# Antibody mutations against a DUF2526 domain-containing protein

The target, a DUF2526 domain-containing protein: MSHLEEVVTRVDAAIKESVIAHMNELLVELSNDPELSREDRYTQQQRLRNTIAHHGRHHQEEVEARREQLTKNGTIL

The starting antibody Fv, with heavy (HC) and light (LC) chains each numbered sequentially: VH: EVQLQQSGAELVRAGSSVKMSCKASGYTFTKYLMNWVKQRPGQGLEWIGYIYPKNDFTKYNEKFKGKTTLTVDKSSSTAYMQLRSLTSEDSAVYFCARSLNLEDDWAMAYWGQGTTLTVSS VL: DIQMTQTTSSLSASLGDRVTISCRASQDVKKFVNWYQQKPDGTVSLLIYYASKLQSGVPSRFSGSGSGTDYSLTISNLEQEDIATYFCQQDFSSAWTFGGGTKLEIK

Backbone model:
């Protein structure tokens, strides 16, 4: 299994779990992964950010995480 | 102060191999990507690849796979690039360059002085 | 591979001028564009990263802009020390590529 495939699997699992704090942690981890291209990283981060944005309508995470600190890792698009 | 000191100019025969070095100082060697860049006379810059010294992960430009090998020696904070099966097309200046950070800013912020390689027939 | 195109290979300008150097990517690079300066002695340094962020120690007369496929570097109030070749570069894809360079001369 390639590194990208492992990352996609982890992102799939994080989305299914749907815990904002864990998705934010994964966004940061992806930002520090030298084995991903920026394109692949951006793609997977966008998947997480889209999920967080949908979830965030219900969960406003001043409670959960420092999501505003994820500017470089988790720009919501 | 970040410094990258590259090995001296090389004159080598076609068909041989060469290994050049880039000694890093002024920062934690294992925390940043080390890139290599080629510049032939009258031509622009070409990215060869990078190595992550912490775990030896390498990423190569496909054009340079099979031509180049990137390695590091963590104990001496030195990066190496080996070029094999040399031809006149390999005559160029080669730079090492450290990334700005590992996160979202991989721009090549610090550059060595370059190593000139001349391949003779 | 993503092609980075600098259509102007050479540019002449006067001291004090405002100069804009253009760079076009063959596809959207999500602002992951960097600008480098190569002085006549061969020294290379980073000027701008992520399209518009100024590297530490670079004079504020340098600025970058752009998004999508179109990017530019602007030098305001041109000075003698700005004689150099300027390269754009994308680090978005798995194969990083440079533009062909724009050589800036003072007339």
């Amino acid at each position: 299994m390639s590194h990208l495939e492992e990352v996609v699997t982890r992102v799939d699992a994080a989305i299914k779990e749907s815990v904002i704090a864990h998705m934010n942690e994964l966004l940061v981890e992806l930002s520090n992964d030298p084995e991903l291209s920026r394109e692949d990283r951006y793609t997977q981060q966008q998947r997480l950010r889209n999920t967080i944005a949908h979830h965030g309508r219900h969960h406003q995470e001043e409670v959960e995480a420092r999501r505003e600190q994820l500017t470089k890792n988790g720009t919501i698009l | 102060e970040v410094q990258l000191q590259q090995s001296g100019a090389e004159l080598v025969r076609a068909g041989s191999s060469v290994k050049m070095s880039c000694k890093a100082s002024g920062y934690t060697f294992t925390k940043y990507l080390m890139n290599w860049v080629k510049q032939r006379p009258g031509q622009g810059l070409e990215w060869i690849g990078y190595i992550y010294p912490k775990n030896d992960f390498t990423k190569y430009n496909e054009k340079f796979k099979g031509k180049t090998t990137l390695t590091v020696d963590k104990s001496s904070s030195t990066a190496y690039m080996q070029l094999r099966s040399l031809t006149s097309e390999d005559s160029a200046v080669y730079f090492c360059a450290r990334s700005l950070n590992l996160e979202d800013d991989w721009a090549m912020a610090y550059w060595g002085q370059g190593t000139t390689l001349t391949v003779s027939s | 591979d993503i092609q980075m195109t600098q259509t102007t290979s050479s540019l002449s300008a006067s001291l004090g001028d405002r100069v804009t150097i253009s760079c076009r990517a063959s596809q959207d690079v999500k602002k992951f564009v960097n600008w480098y300066q190569q002085k006549p002695d061969g020294t290379v340094s980073l000027l701008i990263y992520y399209a518009s962020k100024l590297q530490s120690g670079v004079p504020s007369r340098f600025s970058g802009s752009g998004s999508g496929t179109d990017y530019s570097l602007t030098i305001s109030n041109l000075e003698q020390e700005d004689i150099a070749t300027y390269f754009c570069q994308q680090d978005f894809s798995s194969a990083w590529t440079f533009g062909g360079g724009t050589k800036l001369e003072i007339k």

All structures and binding effects here are predictions from computer-generated interfaces, not measurements.

## Design 1: HC F to N at position 57, LC S to Q at position 93

These mutations greatly diminish predicted affinity versus the reference, the best design so far and for now the starting antibody. HC F57 in CDR-H2 rests on target P34 and E35, while LC S93 in CDR-L3 grazes target S37 and E39. The variant has no reliable pose. Losing an aromatic ring against proline is a plausible cost, but either mutation could be responsible.

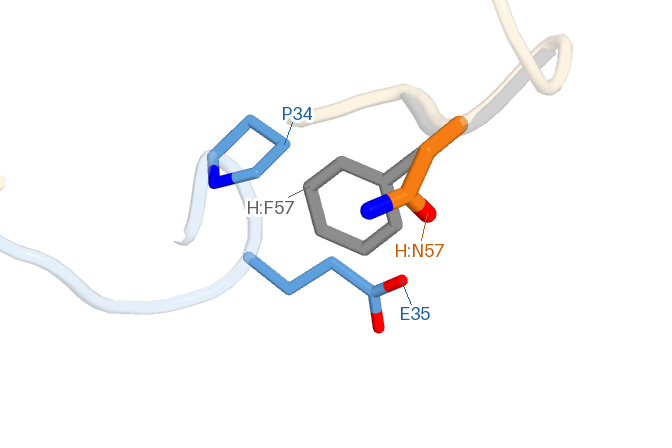
HC F to N at position 57, overlaid on the reference pose, with the old side chain gray, the new one orange and target P34 and E35 blue. Dashes in these pictures mark polar contacts in a single prediction; only those that persist from model to model count as bonds in the text.

## Design 2: HC S to A at position 99, HC D to S at position 105

With this pair in place, the binder is predicted to outperform the reference. HC position 99 has no stable target contact either way, and HC position 105 in CDR-H3 only brushes target R38. The shifts occur elsewhere: the HC E103 backbone gains a hydrogen bond to target R38, while LC D91 loses its salt bridge to that arginine. Removing a charge may help the acidic CDR-H3 settle. Both mutations carry forward.

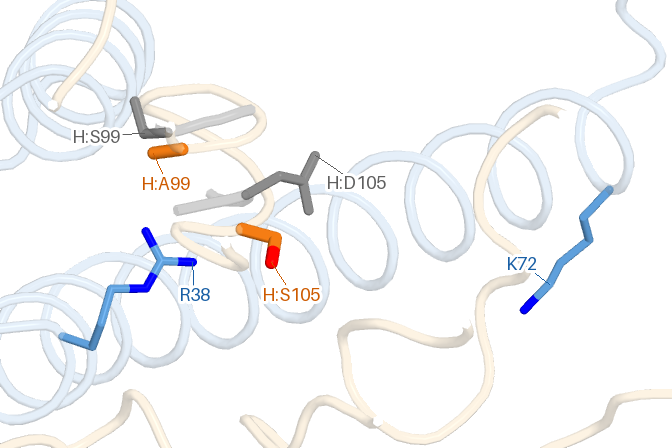
HC D to S at position 105 and S to A at position 99, with target R38 and K72.

## Design 3: HC F to H at position 57, LC F to L at position 92

This variant's predicted affinity sinks far below the reference, and no dependable pose emerges. LC F92 normally lies against target R38, E39 and Y42, with a backbone hydrogen bond to E39. Leucine lacks its flat face, and histidine offers target P34 a smaller, more polar ring. Either loss could matter.

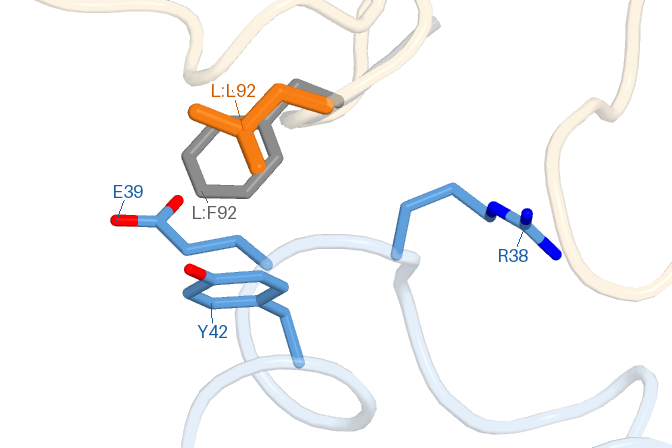
LC F to L at position 92, overlaid on the reference pose, with target R38, E39 and Y42.

## Design 4: HC L to Y at position 33, HC F to Y at position 57

Predicted affinity is sharply diminished by these two tyrosines, which leave the pose uncertain. In the reference, HC L33 in CDR-H1 just reaches target P34, the proline that HC F57 covers. A bulkier residue at HC position 33 might crowd that spot, though this design cannot separate the mutations.

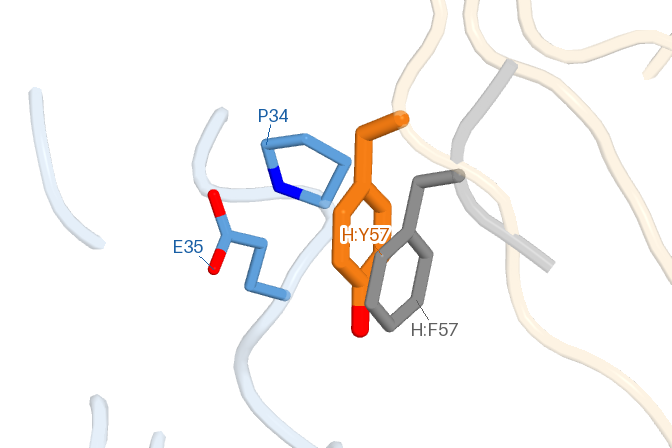
HC F to Y at position 57, with target P34 and E35.

## Design 5: LC A to S at position 95

With serine here, the binder is expected to outperform the reference. Neither residue at this CDR-L3 position holds a contact with the target, and HC W106 even loses its packing on target R41. The contacts do not explain the gain, though an effect on loop shape is possible. LC S95 joins the reference.

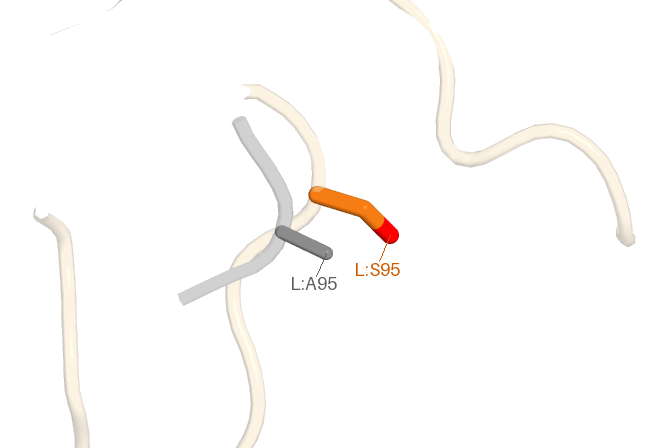
LC A to S at position 95, with no target residue near enough to draw.

## Design 6: LC F to N at position 92, LC S to H at position 93

The variant's computed affinity falls far below the reference, with no trustworthy pose. Asparagine removes the ring that covers target R38 and E39, while histidine adds bulk beside target S37 and E39. As in design 3, losing LC F92 is a likely cause, but a second mutation clouds the inference.

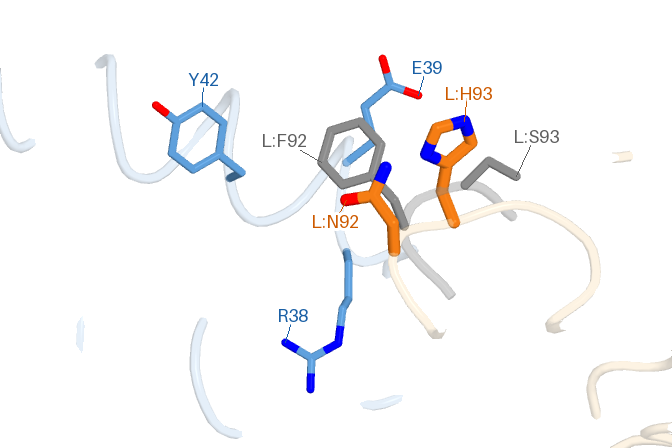
LC F to N at position 92 and S to H at position 93, with target R38, E39 and Y42.

## Design 7: HC F to Y at position 57, LC V to L at position 33, LC D to E at position 91

These three mutations improve predicted affinity over the reference, and all carry forward. HC Y57 keeps the packing on target P34 and E35, and LC position 33 stays off the interface. LC E91 forms a salt bridge with target R38, which aspartate had only been skimming, perhaps because glutamate reaches farther.

CDR-H3 also rearranges. HC W106 leaves target R38 for N32, D33 and R41, while HC L102 and D104 lose backbone hydrogen bonds to target R41 and R38, respectively. No single mutation can take the credit, but HC Y57 is tolerated here, which casts suspicion on HC Y33 in design 4.

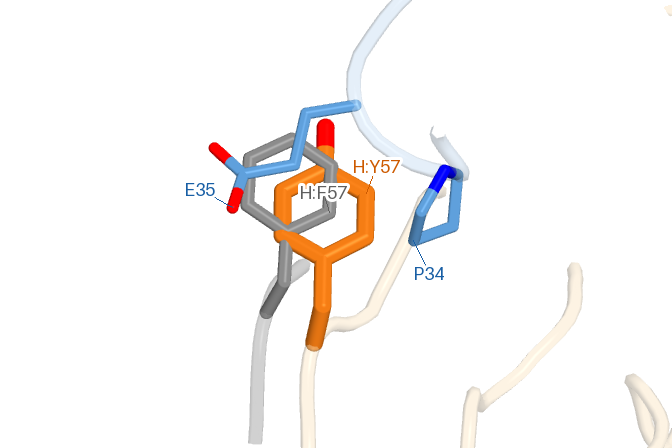
HC F to Y at position 57, beside target P34 and E35.

## Design 8: HC D to G at position 56, HC Y to F at position 57, HC W to Y at position 106

With this set in place, the binder is predicted to underperform the reference. HC W106 spreads over target N32, D33, P34 and R41. Tyrosine instead packs on target R38 and hydrogen-bonds to R41 and the backbones of D33 and L36. HC L102 picks up contacts with target N32, P34 and R38, but HC F57 loses P34 and LC F32 loses Y42. HC position 56 makes no lasting contact. The new hydrogen bonds may not repay the loss of tryptophan's broad surface.

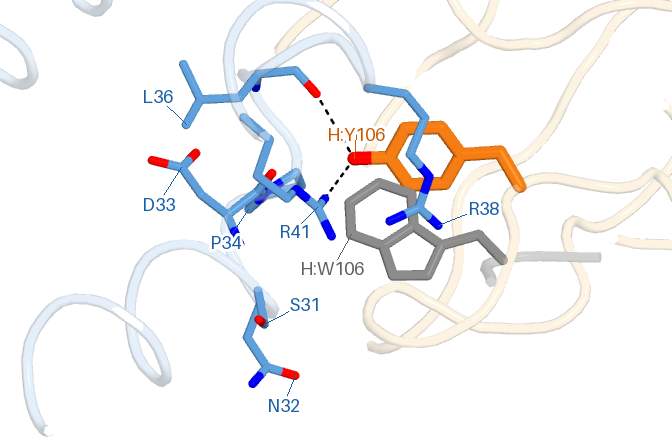
HC W to Y at position 106, among target N32, D33, P34, L36, R38 and R41.

## Design 9: HC L to I at position 33, LC S to N at position 93

This variant's affinity probably drops below the reference. HC I33 touches target P34 as lightly as leucine does, and LC N93 grazes target E39 as well as S37. Next door, LC F92 loses its packing on target Y42, so even modest changes at the edge may unsettle a central ring.

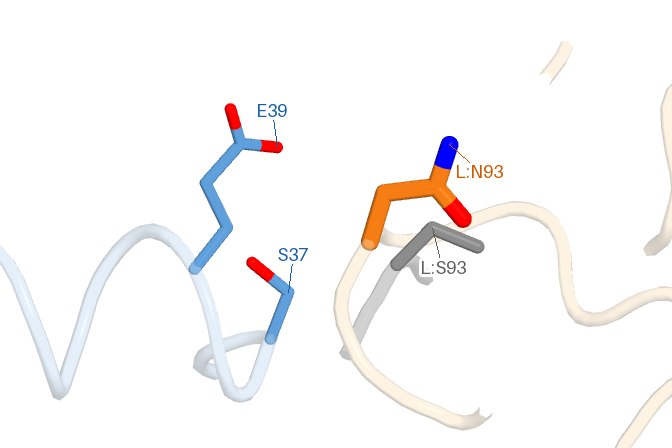
LC S to N at position 93, with target S37 and E39.

## Design 10: HC S to Y at position 105

This single mutation greatly diminishes predicted affinity. Tyrosine makes no more of target R38 than serine does. Meanwhile HC W106 loses target N32 and D33, and LC F32 loses target Y42. The added bulk seems to displace neighbors without contributing a useful contact.

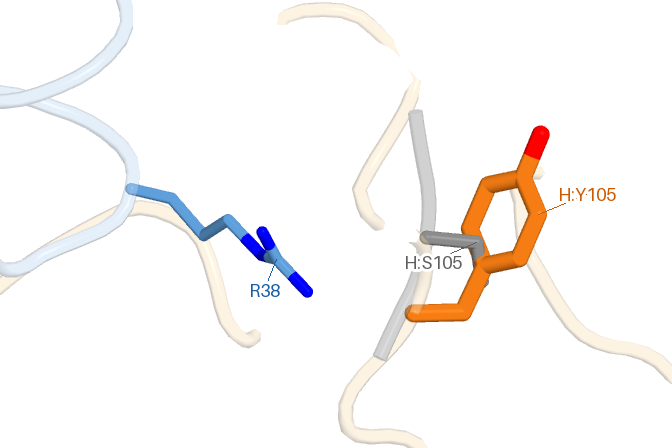
HC S to Y at position 105, with target R38.

## Design 11: HC S to D at position 105, LC Q to H at position 55, LC E to D at position 91

With these mutations, the binder is expected to perform far below the reference. LC D91 packs on target R38 and keeps the salt bridge, HC D105 only brushes that arginine, and LC position 55 stays out of contact. HC W106 shifts from target N32 and D33 onto R38, where HC D104 gains a backbone hydrogen bond, and HC E103 loses target S31. More contact with R38 apparently does not compensate for losses along the target's 31 to 33 stretch.

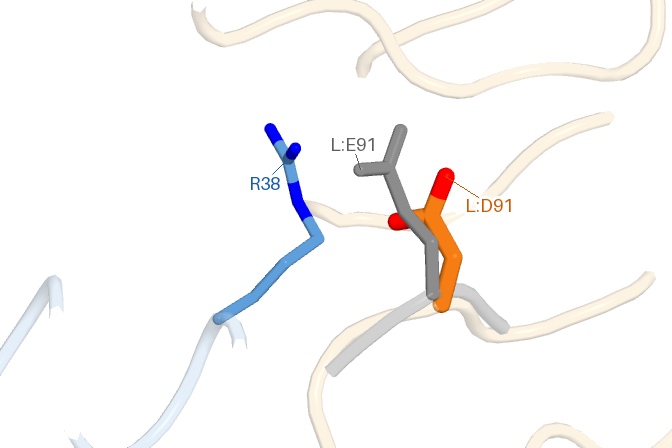
LC E to D at position 91, with target R38.

## Design 12: HC Y to F at position 57, HC S to D at position 105, HC W to Y at position 106

The variant's modelled affinity sinks far below the reference. HC Y106 trades tryptophan's packing for hydrogen bonding to target R41, HC F57 slips off target P34, and HC D105 remains marginal at R38. HC E103 loses its hold on target S31 and R38, and LC F32 loses target Y42. The drop exceeds that of design 8, which shares two mutations, making HC D105 a suspect.

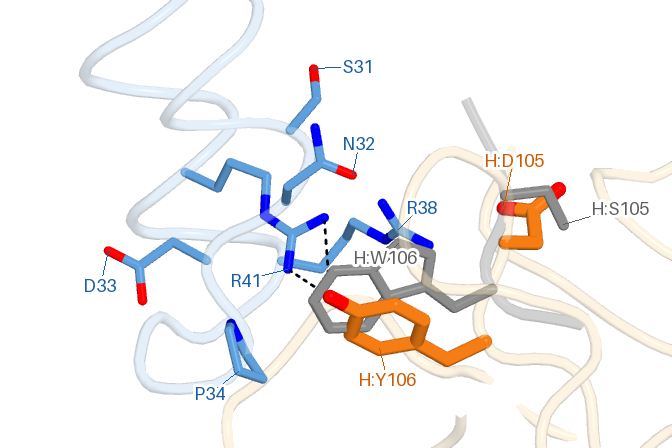
HC W to Y at position 106 and S to D at position 105, with target N32, D33, P34, R38 and R41.

## Design 13: HC Y to F at position 57, LC E to D at position 91

These two reversions diminish predicted affinity versus the reference. HC F57 keeps target E35 but not P34, and LC D91 loses the salt bridge to target R38. CDR-H3 undoes its design 7 rearrangement: HC W106 returns to target R38, and HC L102 and D104 regain their backbone hydrogen bonds. Since LC L33 remains, at least one of HC Y57 and LC E91 appears to contribute to that earlier gain.

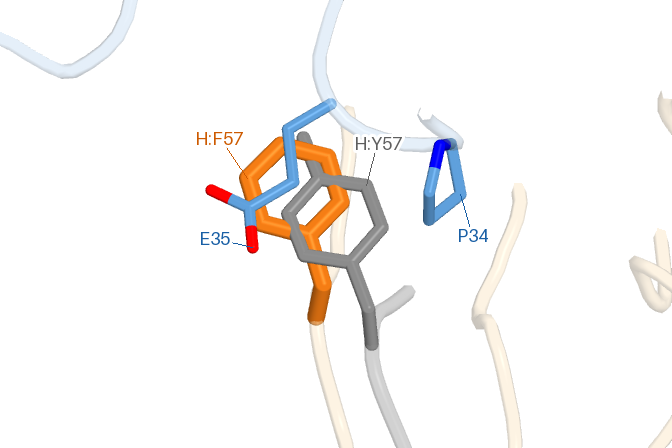
HC Y to F at position 57, with target P34 and E35.

## Design 14: HC S to D at position 105

With aspartate alone restored, the binder is predicted to fall well short of the reference. It forms no salt bridge with nearby target R38. HC D104 gains a backbone hydrogen bond to that arginine, but HC E103 loses its own, along with its packing on target S31. This isolates a cost shared by designs 11 and 12 and suggests that HC S105 helped design 2. Taken with design 10, the position seems to suit a small, uncharged residue.

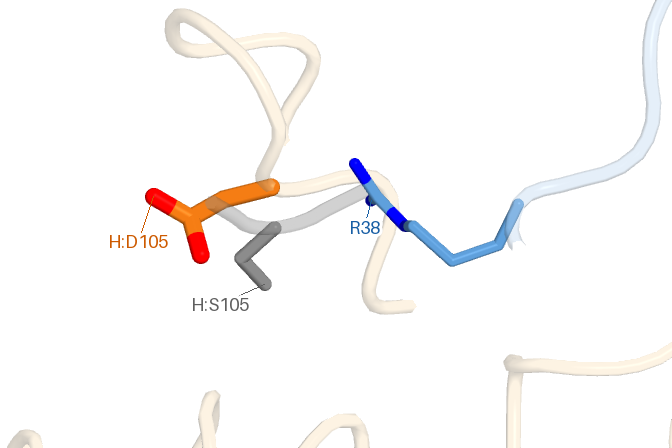
HC S to D at position 105, with target R38.

## Design 15: HC N to K at position 55, HC K to H at position 59, HC W to L at position 106

This variant's computed affinity lies far below the reference, and it finds no convincing pose. In the reference, HC N55 skims target E35 and HC K59 skims the target loop from P34 to S37. Leucine probably cannot span the surface that HC W106 covers, although the two CDR-H2 mutations may share the blame.

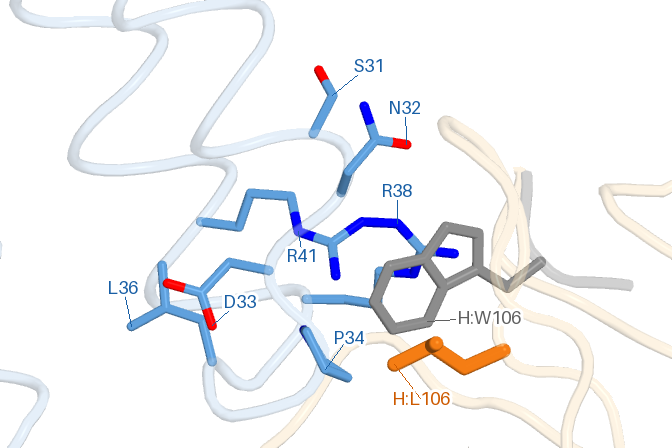
HC W to L at position 106, with target N32, D33, P34 and R41.

## Design 16: HC D to Y at position 104, LC S to Y at position 93

Predicted affinity is greatly diminished by this pair. LC Y93 gains packing on target E39, HC Y104 stays marginal at target R38, and HC L102 gains a backbone hydrogen bond to target R41. However, HC W106 loses target N32 and D33, and LC F32 loses target Y42. These losses echo design 10, again suggesting that peripheral bulk disturbs central packing.

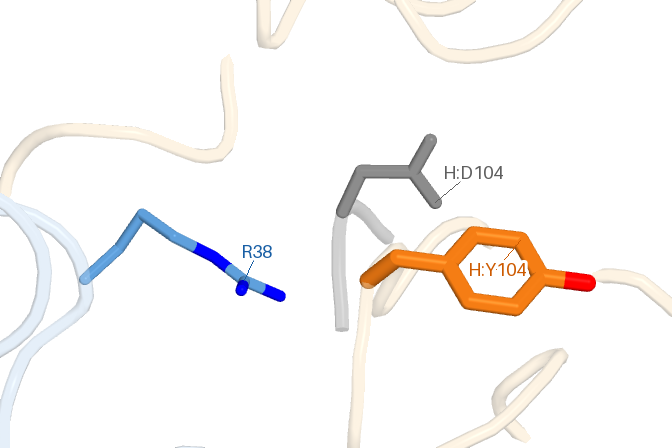
HC D to Y at position 104, with target R38.

## Design 17: HC K to H at position 59, LC K to F at position 30

With both lysines replaced, the binder is predicted to underperform the reference by a wide margin. LC F30 packs on target Y42, as lysine does. HC H59 loses the light contacts with target P34 through S37, and HC E103 loses target S31. These small changes hardly explain the drop, though removing positive charge near acidic target residues such as E35 may contribute.

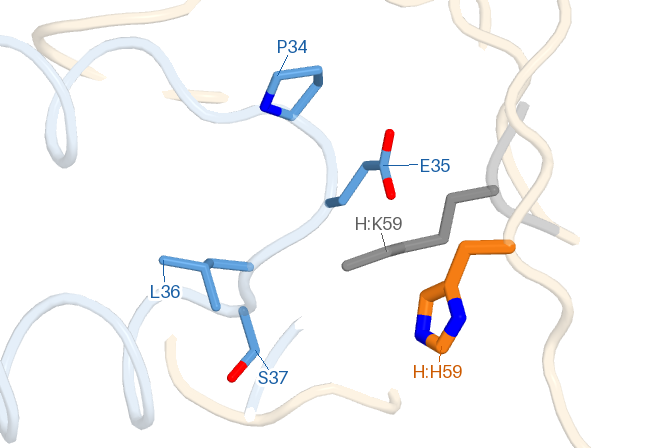
HC K to H at position 59, with target P34, E35, L36 and S37.

## The overall best design

Design 7 is the overall best: VH: EVQLQQSGAELVRAGSSVKMSCKASGYTFTKYLMNWVKQRPGQGLEWIGYIYPKNDYTKYNEKFKGKTTLTVDKSSSTAYMQLRSLTSEDSAVYFCARALNLEDSWAMAYWGQGTTLTVSS VL: DIQMTQTTSSLSASLGDRVTISCRASQDVKKFLNWYQQKPDGTVSLLIYYASKLQSGVPSRFSGSGSGTDYSLTISNLEQEDIATYFCQQEFSSSWTFGGGTKLEIK

It carries HC Y57, A99 and S105 with LC L33, E91 and S95. It is predicted to bind far better than the starting antibody, with moderate confidence in the modelled interface.

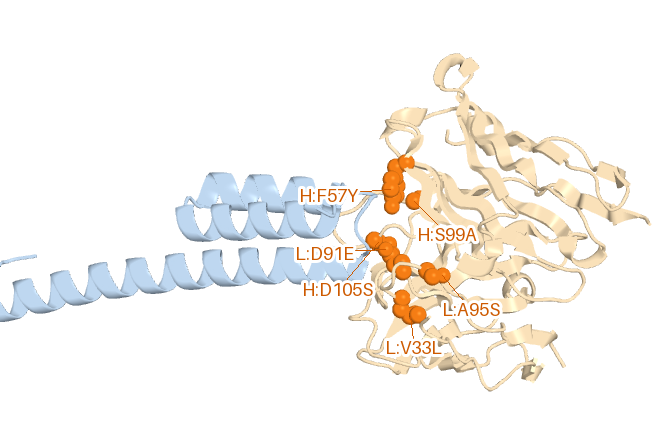
The final complex, with the target pale blue, the binder pale orange and side chains that differ from the start as orange spheres.

## What this target wants from a binder

The predictions favor aromatic cover for the target loop around P34. HC Y52, Y57 and W106 pack on that proline, HC Y50 hydrogen-bonds to its backbone, and the broad HC W106 ring also reaches target N32, D33 and R41.

On the adjoining helix, they favor rings at LC positions 32 and 92 against target R38 and Y42, with LC K30 alongside Y42 and the LC F92 backbone bonded to target R38 and E39. Two glutamates answer the target's arginines: LC E91 pairs with R38, and HC E103 pairs with R49 while also contacting S31 and R38.

Small serines are favored at HC position 105 and LC position 95, although neither makes a firm contact. The clearest things to avoid are aspartate and tyrosine at HC position 105. On weaker evidence from combined mutations, the predictions also disfavor replacing HC W106, LC F92 or the lysines at HC 59 and LC 30, putting small polar residues at HC 57, and adding bulk at HC 33, HC 104 or LC 93.